# Reviewing substitutions in a minibinder against ribosomal protein uL22

The target is uL22, a protein of the large ribosomal subunit.

Target sequence: MADTTYTVRAYAKGVDQTPRKVSLVAALVRGRTVADALVILEHVPKRAALPVKKAIDSAKANAINNHGLDAKSLVITTLSVTTGTRLRRFKPASRGRALPFQKKTSNILVEVTGTEKPKKAPAKKPETKAKTETKPAKPAAKKAAETTAKKEEK

The site is mostly helical. It combines the target's basic Arg20 and Lys21 with a nonpolar surface formed by Leu24, Val25, Ala27 and Leu28, next to His43, Val44 and Pro45. The binder has 67 residues and three helices.

Starting design: QHHYYSEAEDEALDDEGLALAIREILRLINRPGDEGADYEGMAMLSYLLSMSDEEFDRTLRRIAYAQ

Predicted complex (target, then binder):
């Protein structure tokens, strides 16, 4: 019951990189967790990595913000690259003229799957943070005293 | 009636060939020797991604079919 998973998608259209190069980057991170994928993409040349990274970031942000999913549970389940529209460009020709050509673009579909984060007790508050190693848990629950209520978390 | 080679030739590397080439690159990235293996794999990836599209395709085919 607690392990309901949700899949969230994001599209990046009109990426200014060829589908083959984007596919290489995509395959490098396909199937990894979102956190691992983003770390790996920081080591890839930015020109090729940035579109994939942005697409993953969008899916991650959608998952966290719109669906309340736990960022640590997000796994890239689909990372698909297709040919996008071509951009009309010109390059210098040898006669001092501009020669028209078309530059390939790519479309990237990212789907990430994760579980809803726990409603409570985020890991921000390390339980071993010197509070009570001894665990006579008298959860005086009323930690919401005014003096520390501001510190609770907003 | 144009005899220019179109971008369709650039699609010639099929998914299987791309997957084989990518697997080989990933293998190099994960070699023993933590930082060294990661550095060499990332350097190769950077080199591949900096090529022209034509050189990139030829290089991937060599990687995929050299096995």
């Amino acid at each position: 019951m607690a392990d309901t998973t949700y899949t969230v998608r994001a599209y990046a259209k009109g990426v200014d990189q060829t589908p083959r190069k984007v596919s290489l980057v995509a395959a490098l991170v396909r199937g990894r967790t979102v956190a691992d994928a983003l770390v790996i993409l920081e080591h890839v040349p930015k020109r090729a990595a940035l579109p994939v990274k942005k697409a993953i970031d969008s899916a991650k942000a959608n998952a966290i913000n719109n669906h309340g999913l736990d960022a640590k549970s997000l796994v890239i389940t689909t990372l698909s690259v297709t040919t996008g529209t071509r951009l009309r460009r010109f390059k210098p020709a040898s006669r001092g003229r501009a020669l028209p050509f078309q530059k390939k673009t790519s479309n990237i579909l990212v789907e990430v799957t994760g579980t809803e984060k726990p409603k409570k007790a985020p890991a921000k508050k390390p339980e071993t943070k010197a509070k009570t190693e001894t665990k006579p848990a008298k959860p005086a629950a009323k930690k919401a005293a005014e003096t520390t209520a501001k510190k609770e978390e907003k | 009636q144009h005899h220019y080679y179109s971008e369709a030739e650039d699609e010639a590397l099929d998914d299987e060939g791309l997957a084989l080439a990518i697997r080989e690159i990933l293998r190099l990235i994960n070699r023993p020797g933590d930082e060294g293996a990661d550095y060499e794999g990332m350097a190769m990836l950077s080199y591949l991604l900096s090529m022209s599209d034509e050189e990139f395709d030829r290089t991937l085919r060599r990687i995929a079919y050299a096995q």

All structures and shifts in binding described here come from computation, not from measurement. Each round is compared with the incumbent, the best design up to that point.

## Round 1: glutamate 9 to leucine, isoleucine 25 to glycine

In the binder's first helix, Glu9 makes a backbone hydrogen bond to target Arg20, and Ile25 rests against target Leu24. The pair of substitutions comes out behind in the prediction.

The variant cannot be placed reliably on the target. Glycine removes a nonpolar side chain and tends to destabilize helices, a plausible cost, but its effect cannot be separated from that of Leu9.

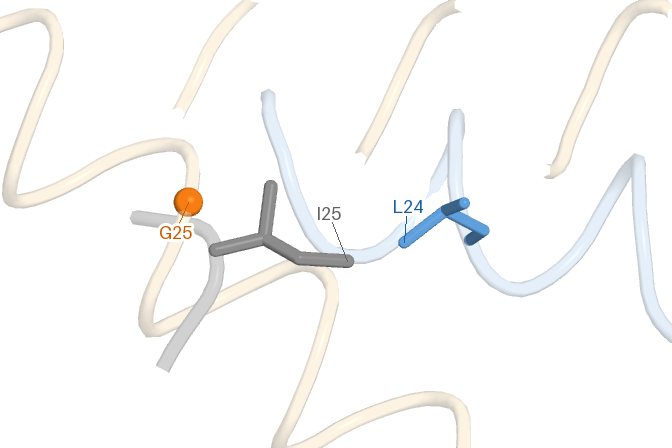
Isoleucine 25 to glycine beside target Leu24, with the old side chain in gray, the new residue in orange and the target in blue. Here and below, any dashes link polar atoms that lie close in one sampled model; the discussion ignores those that don't recur across predictions.

## Round 2: aspartate 53 to threonine

Asp53, in the binder's third helix, touches target Thr18 and forms a salt bridge with target Lys21. With threonine there, predicted affinity is lower.

No dependable binding geometry emerges. A neutral side chain cannot form a salt bridge, so the likely cost is the lost pairing with Lys21.

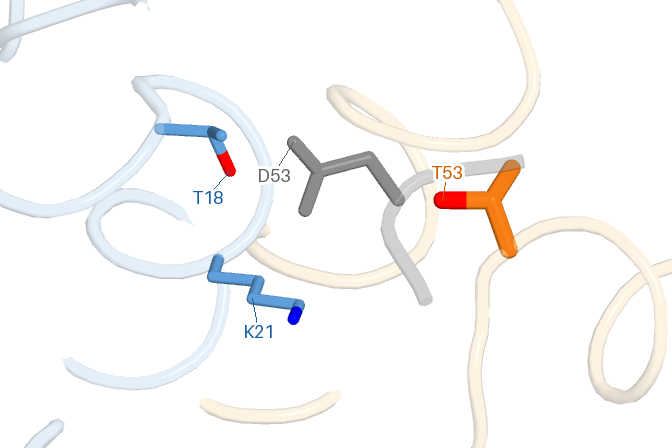
Aspartate 53 to threonine, with target Thr18 and Lys21.

## Round 3: aspartate 14 to alanine

Asp14 sits in the binder's first helix and has no lasting contact with the target. The alanine variant is expected to be a far stronger binder and becomes the incumbent.

Ala14 lies against target Arg20, and binder Glu11 and Asp15 gain salt bridges to that arginine. Binder Leu18 now reaches target Leu24, while Ile25 loses touch with it. An uncharged side chain probably lets Arg20 settle along the helix, where the neighboring acids can meet its charge.

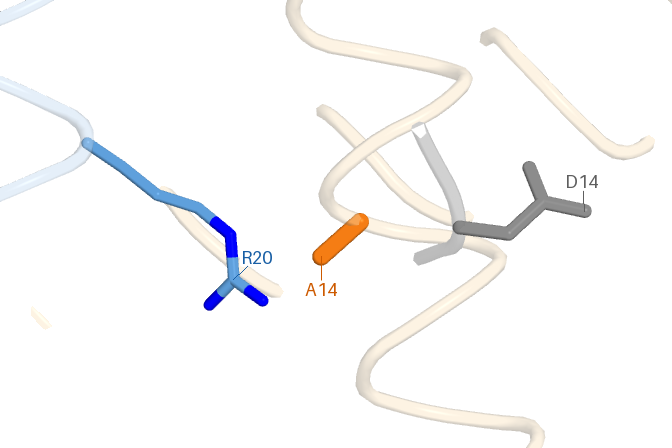
Aspartate 14 to alanine, with target Arg20.

## Round 4: leucine 18 to glutamate

Leu18, a turn further along the binder's first helix, contacts target Arg20 and Leu24. Glutamate is predicted to be strongly deleterious.

Glu18 still touches Arg20 but leaves Leu24. The arginine also loses its contact with binder Ala14 and its salt bridges to Glu11 and Asp15, though binder Leu26 gains target Ala27. Leucine seems to support the whole arrangement through nonpolar packing that another acid cannot supply.

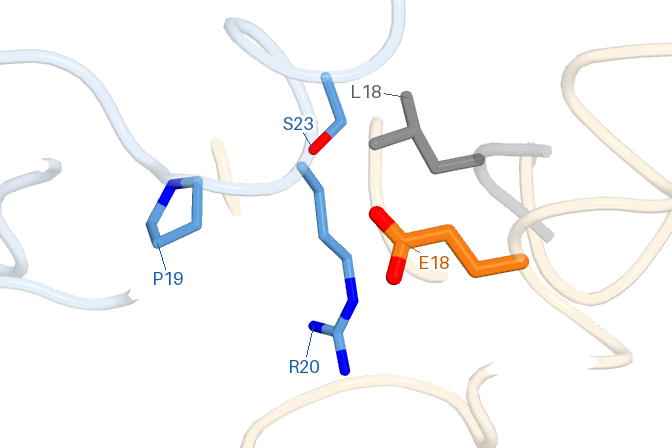
Leucine 18 to glutamate, with target Pro19, Arg20 and Ser23.

## Round 5: isoleucine 22 to tyrosine, serine 52 to glutamate

Binder Ile22, in the first helix, sits against target Leu24 and Ala27, while Ser52, in a binder loop, grazes target Lys21. Together the substitutions are expected to hurt considerably.

Tyr22 hydrogen-bonds to the backbone of target Arg20 and touches Ser23 and Leu24, but not Ala27. Target Leu24 gains binder Ile25 and loses binder Leu48. Glu52 remains marginal, so suspicion falls on the bulky ring disturbing a close aliphatic fit, although neither substitution is tested alone.

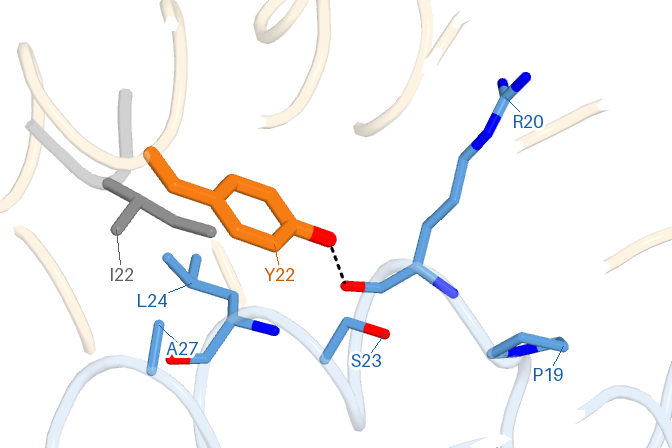
Isoleucine 22 to tyrosine, with target Arg20, Ser23, Leu24 and Ala27.

## Round 6: aspartate 15 to glutamate

Asp15, in the binder's first helix, forms a salt bridge with target Arg20. Lengthening it is predicted to be neutral, and the incumbent keeps aspartate.

Glu15 makes the same bridge. The flexible side chains can presumably absorb an extra methylene group.

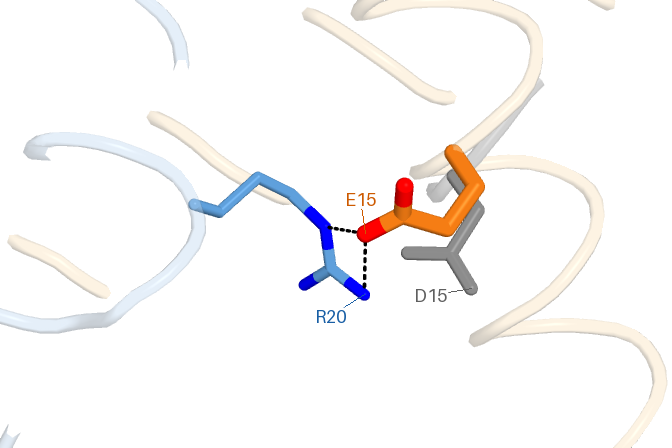
Aspartate 15 to glutamate, with target Arg20.

## Round 7: alanine 14 to lysine, arginine 31 to alanine

Binder Ala14 touches target Arg20, whereas Arg31, in a binder loop, has no regular partner on the target. This variant falls far behind in the prediction.

Neither new residue holds a target contact, and binder Glu11 loses both its backbone hydrogen bond and its salt bridge to Arg20. A positive charge at position 14 may push the arginine away, though the loop substitution could also contribute.

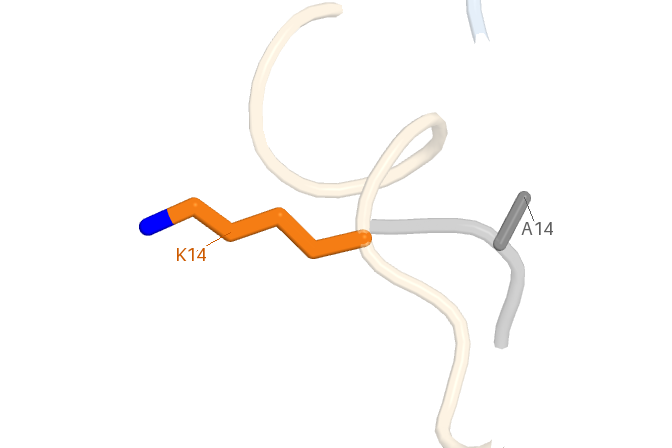
Alanine 14 to lysine, with no target residue near enough to be drawn.

## Round 8: methionine 42 to histidine, aspartate 53 to threonine

Met42, in the binder's second helix, leans on target His43, and binder Asp53 meets target Thr18 and Lys21. Predicted affinity is much lower with both replaced.

The modelled complex is too uncertain to show contacts. Thr53 is already unfavorable alone in round 2, on an earlier incumbent. Trading flexible, nonpolar methionine for a polar ring may add to that cost.

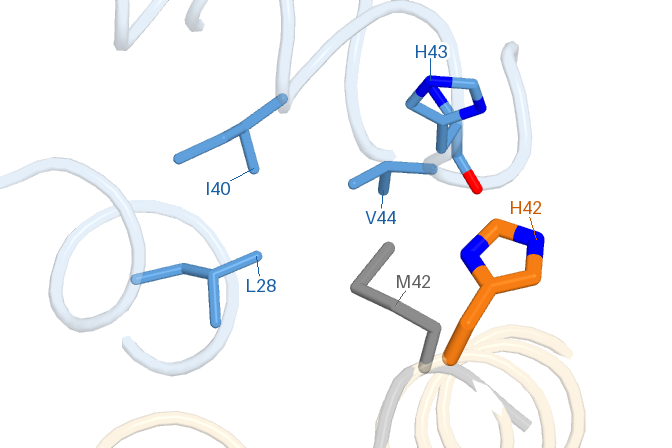
Methionine 42 to histidine, with target Leu28, Ile40, His43 and Val44.

## Round 9: alanine 14 to arginine, serine 46 to threonine

Binder Ala14 lies against target Arg20, and Ser46, in the binder's second helix, against target Pro45. The resulting design is expected to be a weaker binder.

Thr46 keeps the proline contact. Arg14 still touches Arg20 but brings its positive charge close to both that residue and target Lys104, and binder Asp57 loses its salt bridge to Arg20. Repulsion is the likely cause, consistent with round 7, though Thr46 cannot be cleared.

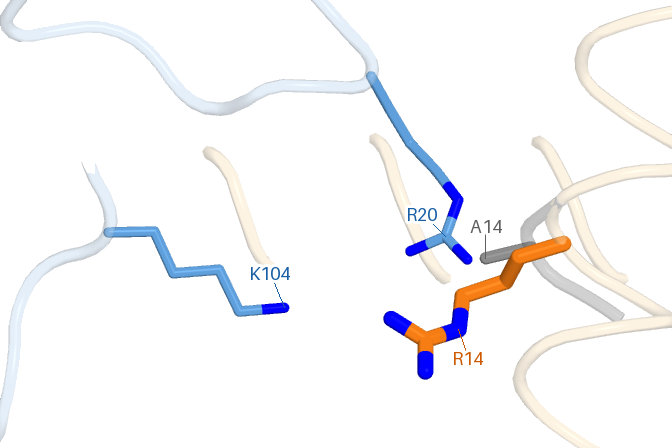
Alanine 14 to arginine, with target Arg20 and Lys104.

## Round 10: methionine 42 to histidine, leucine 49 to tyrosine

In the binder's second helix, Met42 contacts target His43, while Leu49 nestles among target Lys21, Leu24, Val25, Pro45 and Ala48. The combination is predicted to be highly deleterious.

The variant finds no convincing placement. Tyrosine may be too large and polar for the leucine's pocket, but His42 also appears in the poor prediction of round 8, so either could be responsible.

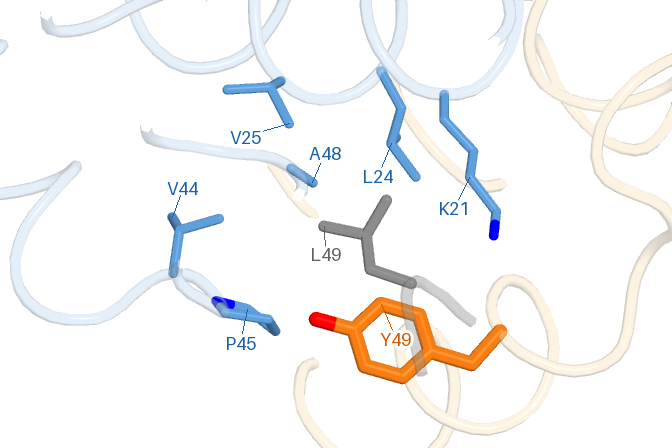
Leucine 49 to tyrosine, with target Lys21, Leu24, Val25, Pro45 and Ala48.

## Round 11: alanine 14 to isoleucine, tyrosine 65 to arginine

Binder Ala14 contacts target Arg20, and Tyr65, in the binder's third helix, makes no persistent contact. Predicted affinity is about unchanged, and neither substitution is kept.

Ile14 also rests on Arg20, Arg65 stays unengaged, and binder Leu18 loses target Leu24. Position 14 apparently has room for a larger side chain, which suggests that charge is the difficulty with aspartate, lysine and arginine.

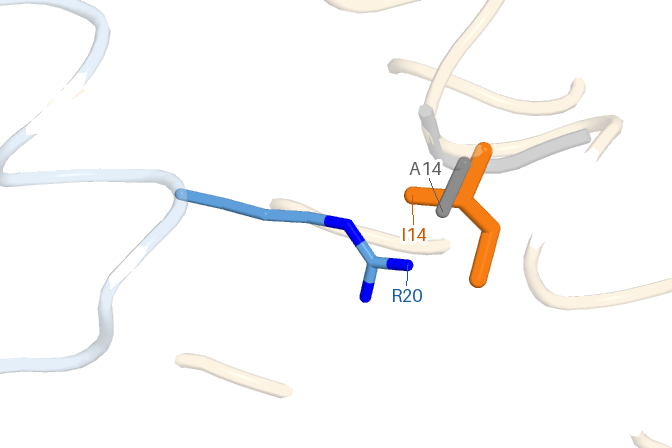
Alanine 14 to isoleucine, with target Arg20.

## Round 12: aspartate 38 to phenylalanine, leucine 45 to alanine

Both positions are in the binder's second helix, where Asp38 has no stable target contact and Leu45 touches target Leu24 and Val44. The variant comes out ahead in the prediction, so both substitutions join Ala14 in the incumbent.

Phe38 lies against target His43, while Ala45 only brushes target Leu28. Binder Tyr39 now contacts His43 too, Ser46 hydrogen-bonds to that histidine's backbone, and Ile25 reaches target Leu28. The aromatic ring may supply useful packing, and the smaller alanine may let the helix settle closer. The credit belongs to the pair.

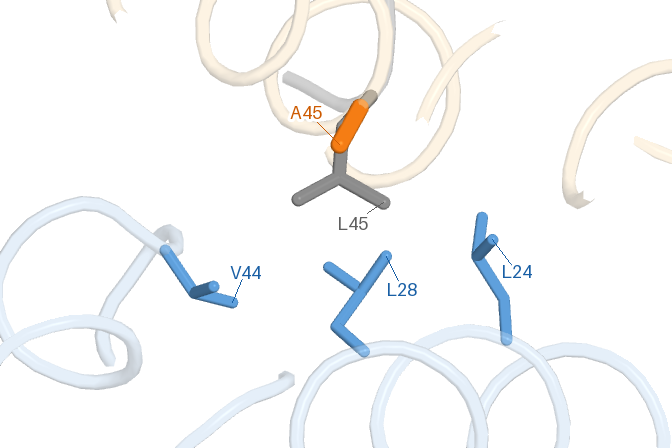
Leucine 45 to alanine, with target Leu24, Leu28 and Val44.

## Round 13: asparagine 30 to glycine, leucine 48 to glutamine

Asn30 ends the binder's first helix and hydrogen-bonds to target Arg32; Leu48, in its second helix, touches target Leu24. Replacing both is expected to hurt badly.

No trustworthy complex is available to explain why. Glycine gives up the side-chain hydrogen bond, and glutamine puts a polar group beside a nonpolar surface, either of which could matter.

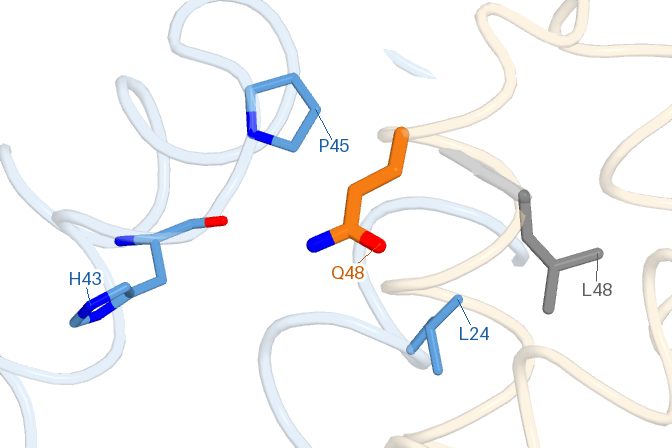
Leucine 48 to glutamine, with target Leu24, His43 and Pro45.

## Round 14: asparagine 30 to aspartate

Here binder Asn30, the hydrogen-bond partner of target Arg32, changes alone. The variant comes out roughly level in the prediction, and asparagine stays.

Asp30 forms a salt bridge with Arg32. The added attraction may be offset by the cost of drawing a charged group partly out of water.

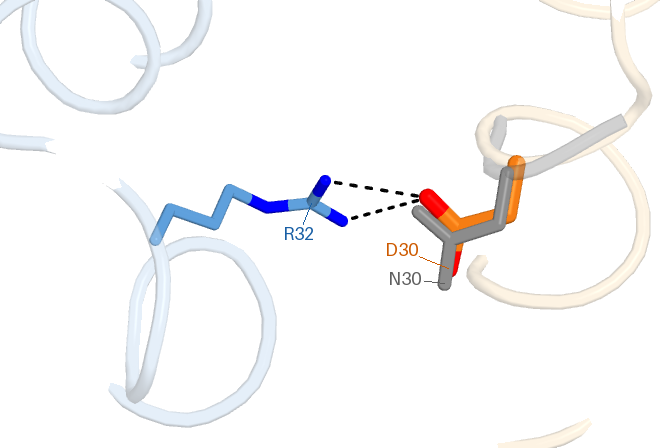
Asparagine 30 to aspartate, with target Arg32.

## Round 15: isoleucine 25 to leucine, serine 50 to isoleucine

Binder Ile25 contacts target Leu28, and Ser50, in the binder's second helix, skims target Pro45. These substitutions are expected neither to help nor to hurt, and the incumbent stands.

Leu25 spans target Leu24 and Leu28, and Ile50 rests on Pro45, but binder Leu48 loses Leu24. Nonpolar packing seems to be redistributed with little net gain.

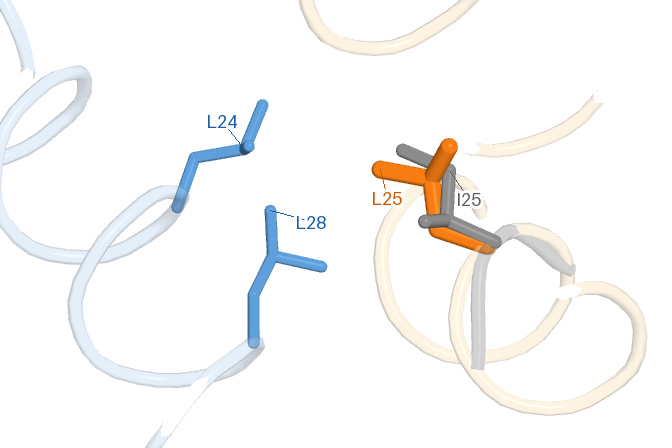
Isoleucine 25 to leucine, with target Leu24 and Leu28.

## Round 16: aspartate 10 to glutamate, aspartate 34 to serine

Neither Asp10, in the binder's first helix, nor Asp34, in the following loop, consistently touches the target in the incumbent. The pair is predicted to be neutral and is not carried forward.

The new residues also lack lasting contacts, which probably explains the indifference.

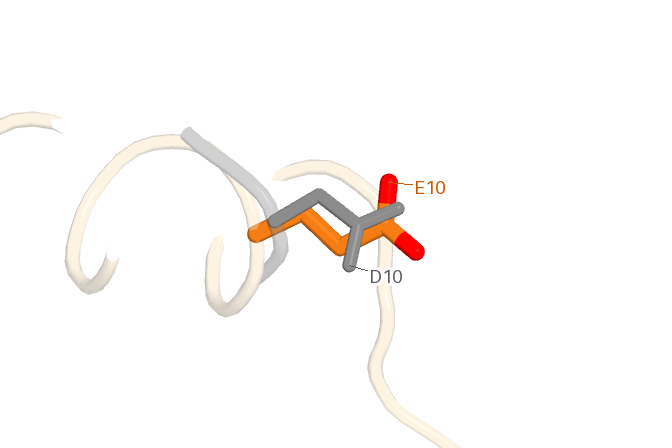
Aspartate 10 to glutamate, with no target residue within drawing range.

## The resulting design

The best design overall is that of round 12, carrying aspartate 14 to alanine, aspartate 38 to phenylalanine and leucine 45 to alanine. Its predicted affinity is far higher than that of the starting design, and its interface is modelled with confidence.

Final sequence: QHHYYSEAEDEALADEGLALAIREILRLINRPGDEGAFYEGMAMASYLLSMSDEEFDRTLRRIAYAQ

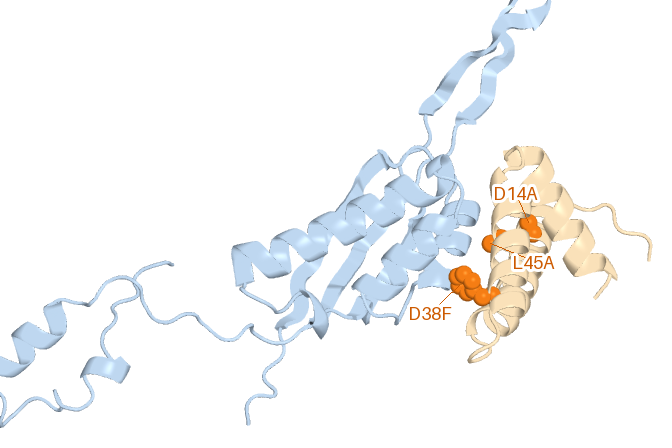
The final complex, with the target in pale blue, the binder in pale orange and the side chains that differ from the start as orange spheres.

## What uL22 wants from a binder

Around target Arg20, the predictions favor acids at binder positions 11, 15 and 57, alongside nonpolar residues at 14 and 18. Either acid serves at 15, and alanine or isoleucine at 14. Target Lys21 pairs with binder Asp53, which is preferred to threonine.

Across target Leu24, Ala27 and Leu28, the favored design spreads Leu18, Ile22, Ile25, Leu26, Leu48 and Phe56, with Leu49 filling the pocket beside target Pro45. It surrounds target His43 with Phe38, Tyr39, Met42 and the hydrogen-bonding Ser46, and has a small residue at 45. Asparagine or aspartate at 30 suits target Arg32.

The predictions argue against charge of either sign at binder position 14, glutamate at 18 and loss of the acid at 53. Paired substitutions cast less certain doubt on tyrosine at 22 or 49, histidine at 42, glutamine at 48 and glycine in the first helix. Although the site is basic, the predictions favor acids where they can form salt bridges without displacing nonpolar packing.